Interviewer: The target is a protein containing a response regulatory domain. What is its site like?

Designer: It is mostly helical, with aromatic side chains among charged and polar ones. All structures and binding effects here are computed predictions, not measurements.

Interviewer: The target's sequence is: MARILIVDDSPADLKFMEAALKGTSHSVTALNDPAQVEAVADQMRPDLLLVDVVMPGRNGYEVVRGLRRQPGMEALKVVFVSSKGNETDVKWGLRQGADDYIVKPYTPEQVLGVVNRLIG

The starting minibinder, of 82 residues, is: NLEELVKKFKELYEELEEYFDEGDEDGIENAFYKFSQEYDDEELRLLIFDFKEEFMEEFEKGNKKNAEKAGKKFLKKILKRQ

Computed backbone of the complex, before any changes:
């Protein structure tokens, strides 16, 4: 059992991701507000972050950079989940230290495959 | 068009210089990202990405002169695209 934090400003996208992960033994926390990510992560200490890139106010790259500054976040696995799937978008995400990148729209099987590979 | 792109690049570089002097990595990263998102041209986006990578490498070393060379190289490349 691992702890998964999903961050997306779209309630519909959060619900879809939660449903995709429902059959796993992992604990899932959904967060709609990217400004709260450090506080929530500090409290729950996630093993995996699934975060949207395009969010108003604070994009997913800013979120990951902020989290990496916190002590104890060195082992955190990071996956971007985004409608932006061009070669440069993926390069940008991986350069920010992501372990994988999922392009919307995705299937539950794609998400589960990434989760199993990164945290088992 | 090229005239607009050169104008936007110059505006970007003014911001990058300020962020460099302040040691503001987030400012630099965000400025490059926003610049890249103004264009739907993948070839140009790759050029912007390469520029960012060179600039960030020199920023981490504190070498402002070499960071300027990255900007000059980018400008030369976009002028050749016509």
């Amino acid at each position: 059992m691992a702890r998964i934090l999903i961050v997306d400003d779209s309630p519909a996208d959060l619900k879809f991701m939660e449903a995709a992960l429902k059959g796993t033994s992992h604990s899932v926390t959904a967060l709609n507000d990217p400004a709260q990510v450090e506080a929530v992560a500090d409290q729950m200490r996630p093993d995996l972050l699934l975060v949207d890139v395009v969010m108003p106010g604070r994009n997913g790259y800013e979120v990951v950079r902020g989290l990496r500054r916190q002590p104890g976040m060195e082992a955190l696995k990071v996956v971007f989940v985004s409608s932006k799937g061009n070669e440069t978008d993926v390069k940008w995400g991986l350069r920010q230290g992501a372990d994988d990148y999922i392009v919307k729209p995705y299937t539950p099987e794609q998400v589960l495959g990434v989760v199993n590979r990164l945290i088992g | 068009n090229l005239e607009e792109l050169v104008k936007k690049f110059k505006e970007l570089y003014e911001e990058l210089e300020e962020y460099f002097d302040e040691g503001d990595e987030d400012g630099i990263e965000n400025a490059f990202y926003k610049f890249s998102q103004e264009y739907d041209d993948e070839e140009l986006r790759l050029l912007i990405f390469d520029f960012k990578e060179e600039f960030m490498e020199e920023f981490e070393k504190g070498n402002k002169k070499n960071a300027e060379k990255a900007g000059k190289k980018f400008l030369k490349k976009i002028l050749k695209r016509q």

How does the binder mutant Glu29Thr+Glu53Leu fare?

Designer: It ranks far worse than the start, with no reliable placement on the target. Originally, Glu29 in binder helix 2 rests against target Arg65 and hydrogen-bonds to Gln96, while Glu53 in helix 3 salt-bridges target Arg95. Losing acids beside arginines may hurt, but neither swap is isolated.

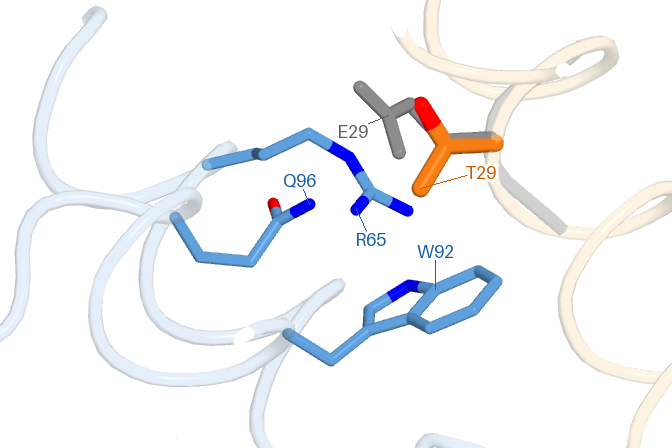
Glu29Thr is overlaid on the earlier pose, with the old side chain gray, the new orange, and target Arg65, Trp92 and Gln96 blue. Throughout, dashed lines are the polar contacts of just the one model drawn; the text counts only contacts that most of the models share.

Interviewer: What about Ser36Leu+Leu46Gln?

Designer: This ranks far better and becomes the current lead. In helix 2, serine meets target Trp92, whereas leucine reaches Thr88 too, plausibly burying more nonpolar surface. In helix 3, Leu46 lies against target Thr88, while glutamine only grazes Thr88 and Lys91, perhaps suiting an exposed edge. Either swap could be responsible.

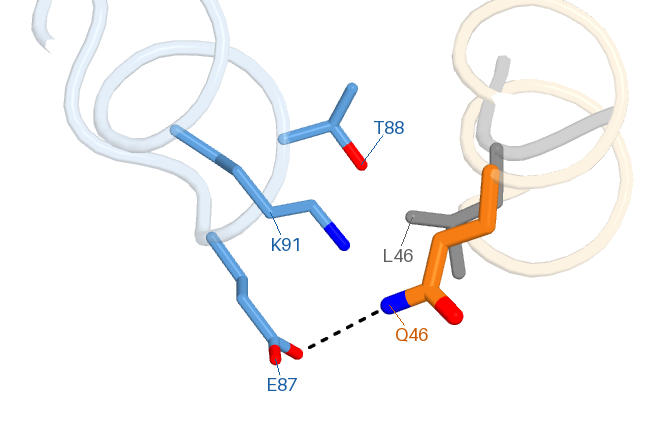
Leu46Gln appears with target Glu87, Thr88 and Lys91.

Interviewer: And Leu16Ala+Asn30Asp?

Designer: It ranks far worse than the current lead. Asn30 in helix 2 hydrogen-bonds to target Glu62 and Arg65; aspartate salt-bridges the arginine but puts negative charge beside the glutamate. Position 16, in helix 1, makes no lasting target contact, so alanine might weaken the binder's own packing.

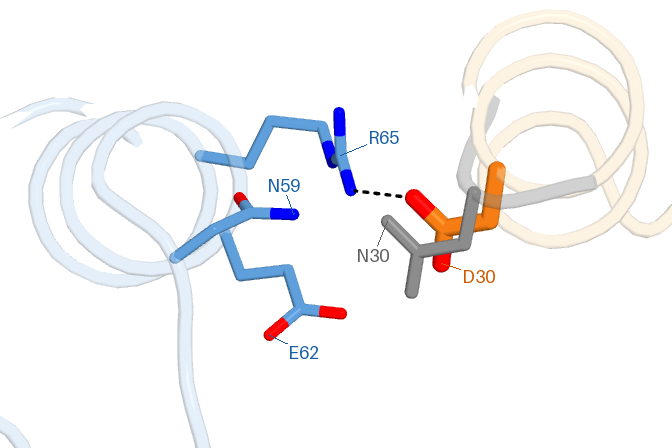
Asn30Asp appears with target Asn59, Glu62 and Arg65.

Interviewer: How does Tyr33Arg+Phe49Gln compare?

Designer: Far worse, with no dependable docking. In the current lead, Tyr33 in helix 2 covers target Tyr61 and Trp92, and Phe49 in helix 3 meets target Lys91, Trp92 and Arg95. Flexible polar replacements probably cannot match those rings' packing.

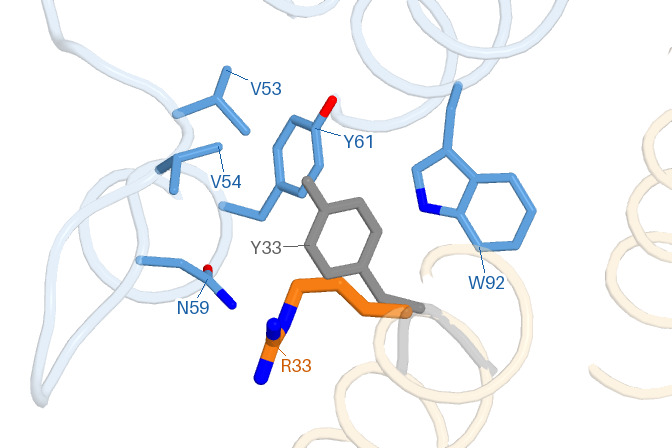
Tyr33Arg is overlaid on the earlier pose near target Tyr61 and Trp92.

Interviewer: What does Asn30Asp+Lys52Tyr do?

Designer: The ranking hardly moves, so neither swap is kept. Lys52 in helix 3 touches target Trp92; tyrosine adds packing against Arg95 and a hydrogen bond to Gln96. Asp30 again pairs with target Arg65 close to Glu62, where repulsion might offset any gain.

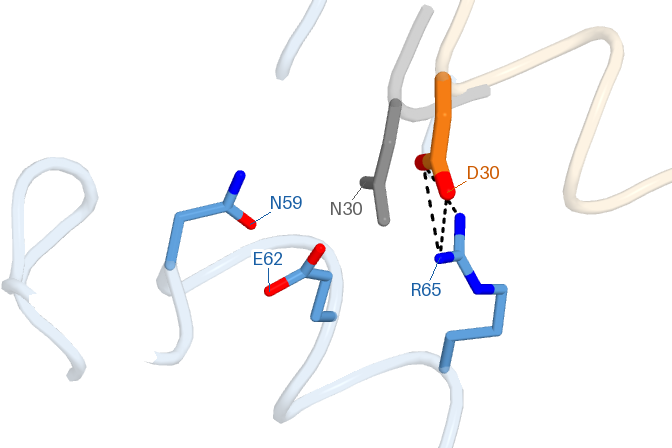
Asn30Asp is shown beside target Asn59, Glu62 and Arg65.

Interviewer: And Leu12Ala+Lys52Tyr?

Designer: It ranks about level, and the current lead stays. Tyrosine makes the same new contacts, but binder Glu53 loses its packing and salt bridge with target Arg95, possibly an even trade. Position 12 in helix 1 has no consistent target contact either way.

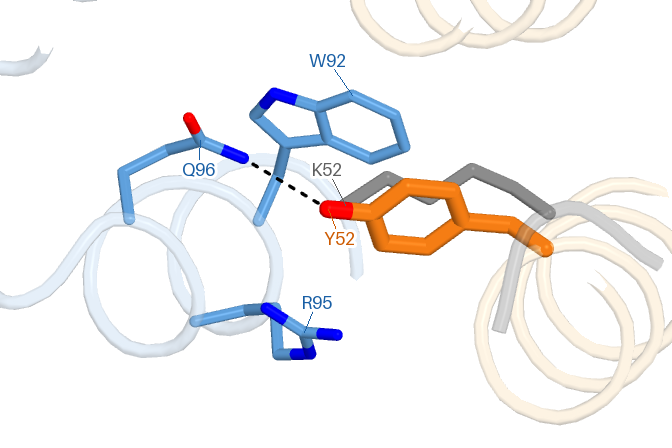
Lys52Tyr appears with target Trp92, Arg95 and Gln96.

Interviewer: What happens with Glu29Gln+Phe49Gln?

Designer: This mutant ranks far worse, and its position is uncertain. It removes a charge beside target Arg65 and a ring against Trp92. Both mutants carrying Phe49Gln fare badly, suggesting the ring matters, though each includes another swap.

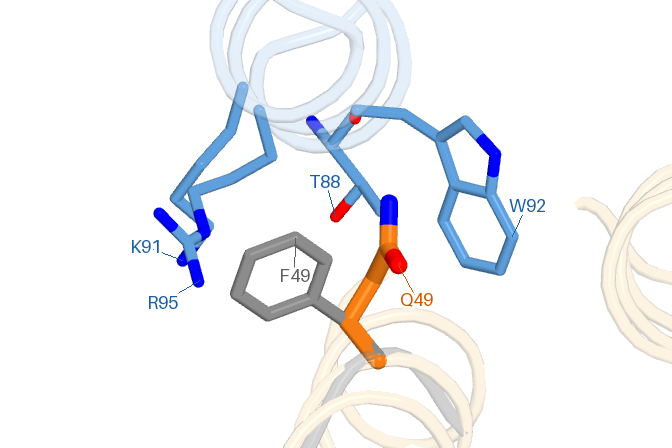
Phe49Gln is overlaid on the earlier pose near target Lys91, Trp92 and Arg95.

Interviewer: How about Lys52Tyr+Glu53Leu?

Designer: It ranks better, and both swaps join the current lead. Tyr52 again reaches target Trp92, Arg95 and Gln96. Leu53 gives up the salt bridge but keeps the packing against target Arg95 that glutamate loses beside Tyr52. The swaps may therefore cooperate, with leucine suiting arginine's nonpolar stem.

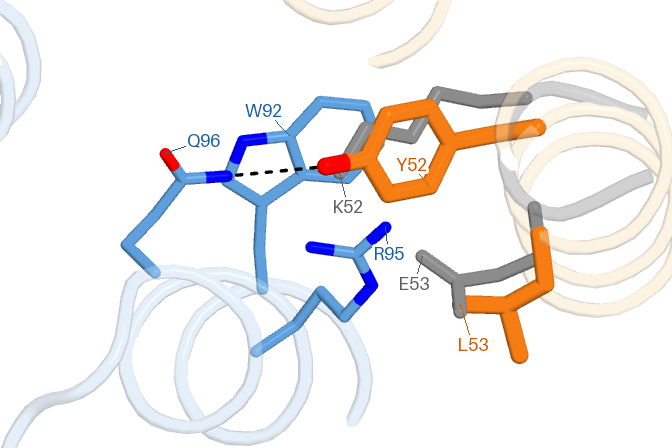
Lys52Tyr+Glu53Leu appears with target Trp92, Arg95 and Gln96.

Interviewer: And Asn30Tyr+Tyr33Ile?

Designer: That ranks far worse, without a trustworthy arrangement. A bulky ring replaces the amide bonded to target Glu62 and Arg65, and a shorter, branched chain replaces the ring against target Tyr61 and Trp92. Either could spoil the fit.

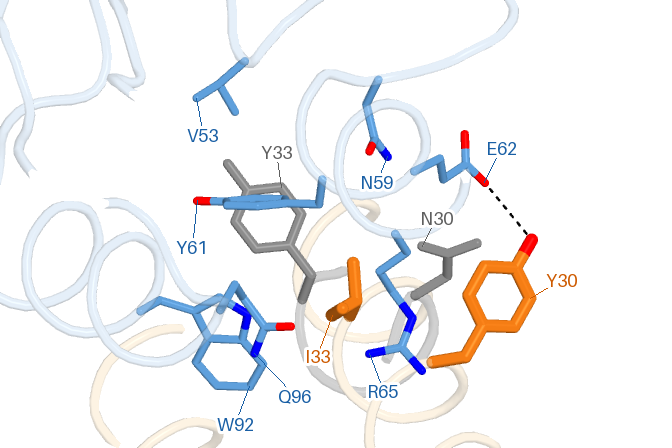
Asn30Tyr+Tyr33Ile appears with target Tyr61, Glu62, Arg65 and Trp92.

Interviewer: Where does Leu36Trp+Tyr52Met rank?

Designer: Far worse. Trp36 spreads beyond target Trp92 to Thr88 and Asp89, while binder Gln37 loses its hydrogen bonds to target Lys84 and Asp89, suggesting crowding. Met52 preserves tyrosine's packing but loses the bond to target Gln96.

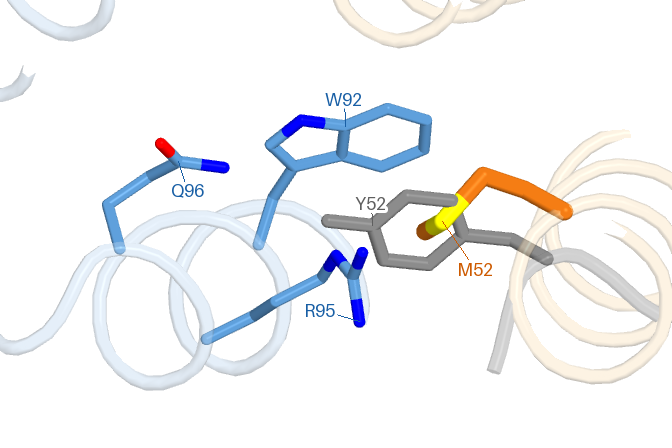
Tyr52Met appears with target Trp92, Arg95 and Gln96.

Interviewer: What about Asp26Gln+Glu29Lys?

Designer: The mutant ranks far worse and finds no convincing placement. Asp26 in helix 2 normally salt-bridges target Arg65 and Arg69, with binder Glu29 also against Arg65. Neutralizing one acid and reversing the other probably mismatches this positive patch.

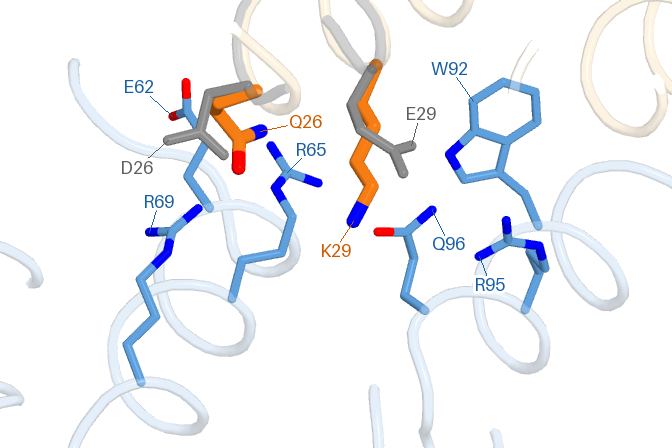
Asp26Gln+Glu29Lys is overlaid on the earlier pose near target Arg65, Arg69 and Gln96.

Interviewer: And Asn30Glu+Gln37Trp?

Designer: It also ranks far worse. Glu30 trades asparagine's hydrogen bonds for a salt bridge to target Arg65 and likely repulsion from Glu62. Trp37, in helix 2, lies against target Val54 and Lys84 but forfeits glutamine's bonds to Lys84 and Asp89, apparently a poor exchange.

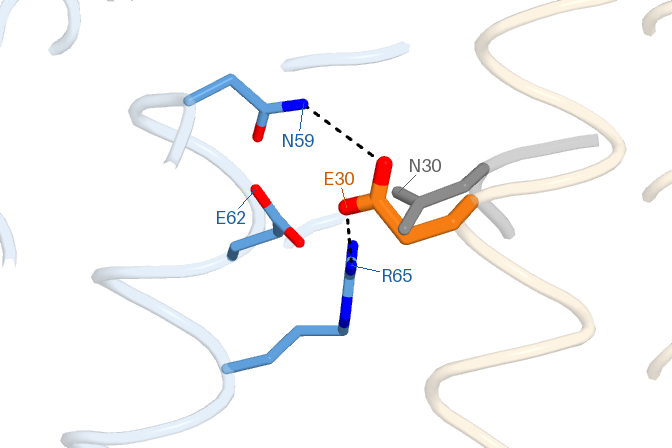
Asn30Glu appears with target Asn59, Glu62 and Arg65.

Interviewer: What comes of Tyr33Met+Arg45Tyr?

Designer: A far worse ranking, with the docking unresolved. Arg45 in helix 3 normally hydrogen-bonds to target Thr88 and salt-bridges Asp89, and tyrosine lacks that charge. Methionine removes the ring facing target Tyr61 and Trp92. Both losses may contribute.

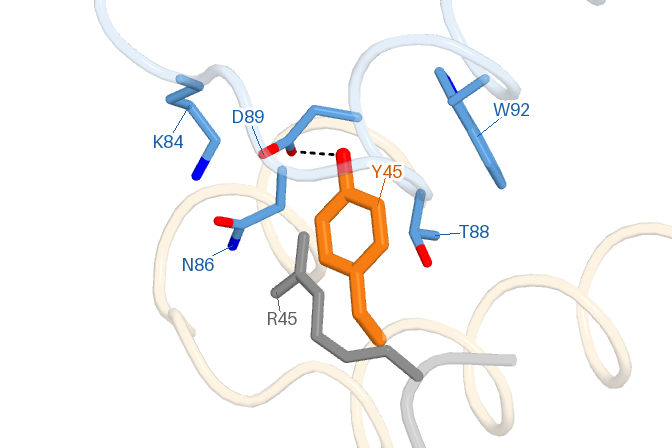
Arg45Tyr appears with target Lys84, Thr88 and Asp89.

Interviewer: How does Asn30His+Gln46Asn do?

Designer: It ranks worse. His30 keeps the hydrogen bond to target Glu62 but loses the packing there and the bond to Arg65. Asn46 bonds to target Lys91, as Gln46 does in the current lead, so position 30 seems the likelier cause.

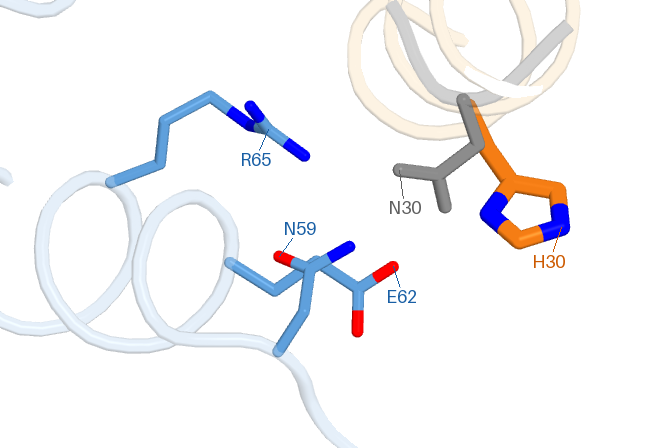
Asn30His appears with target Asn59, Glu62 and Arg65.

Interviewer: And Phe32Leu+Leu53Phe?

Designer: The ranking is essentially unchanged, so the current lead stands. Position 32 in helix 2 still touches target Trp92, and position 53 target Arg95, suggesting both tolerate other hydrophobic shapes. New salt bridges from binder Glu25 and Glu29 to target Arg69 and Arg65, respectively, bring no evident benefit.

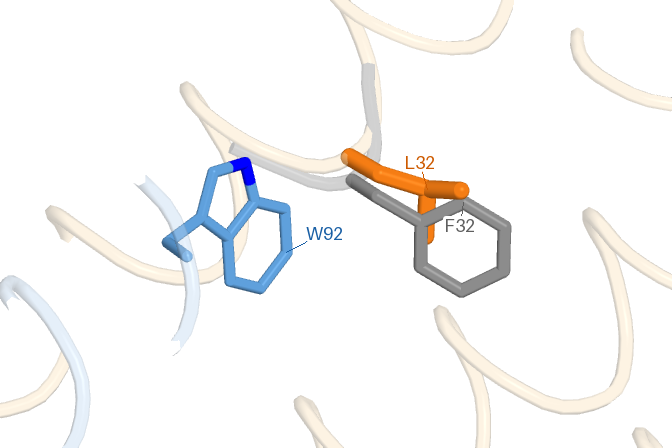
Phe32Leu appears with target Trp92.

Interviewer: What about Arg45Ser+Leu53Lys?

Designer: This pair ranks far worse, and no credible complex emerges. Serine cannot reproduce arginine's salt bridge to target Asp89, and lysine would bring positive charge to where leucine meets target Arg95. Either may explain the drop.

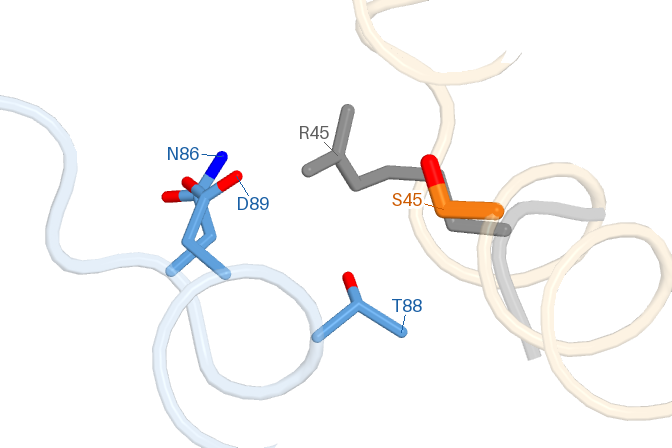
Arg45Ser appears with target Asn86, Thr88 and Asp89.

Interviewer: And Leu36Ser+Tyr52Lys?

Designer: Restoring these starting residues ranks far worse and leaves the placement uncertain. Serine offers target Trp92 less surface, and lysine lacks the ring and hydroxyl that engage target Arg95 and Gln96. The start docks with both, however, so their effect probably depends on the surrounding residues.

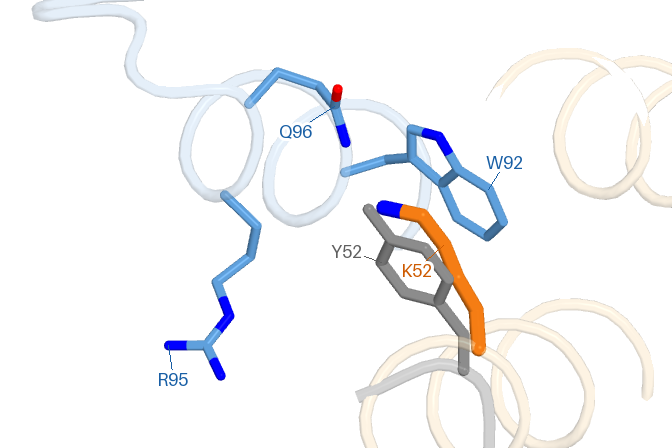
Tyr52Lys appears with target Trp92, Arg95 and Gln96.

Interviewer: Which design is best overall?

Designer: Ser36Leu+Leu46Gln+Lys52Tyr+Glu53Leu, which ranks far better than the start and has a confidently predicted interface. Its sequence is: NLEELVKKFKELYEELEEYFDEGDEDGIENAFYKFLQEYDDEELRQLIFDFYLEFMEEFEKGNKKNAEKAGKKFLKKILKRQ

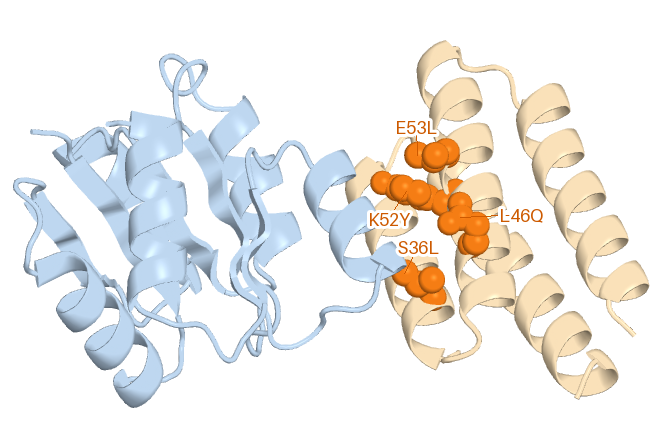
The final complex shows the target pale blue and the binder pale orange, with side chains changed from the start as orange spheres.

Interviewer: What does this target want from a binder?

Designer: The predictions favor hydrophobic cover around target Trp92: rings at binder positions 33 and 49, a nonpolar residue at 32 and medium-sized leucine at 36. Binder Tyr52 extends that cover to target Arg95 and bonds to Gln96, doing best beside a hydrophobic residue at 53.

Around that core, they favor binder acids at 26 and 29 facing the target's arginines, neutral Asn30 bridging target Glu62 and Arg65, Gln37 bonding to target Lys84 and Asp89, Arg45 pairing with target Asp89, and an amide at 46 for target Lys91. Because the swaps come in pairs, these individual preferences are inferences. The predictions argue against removing the central rings or Arg45, adding bulk at 30, 36 or 37, and placing positive charge at 29 or 53, beside the target's arginines.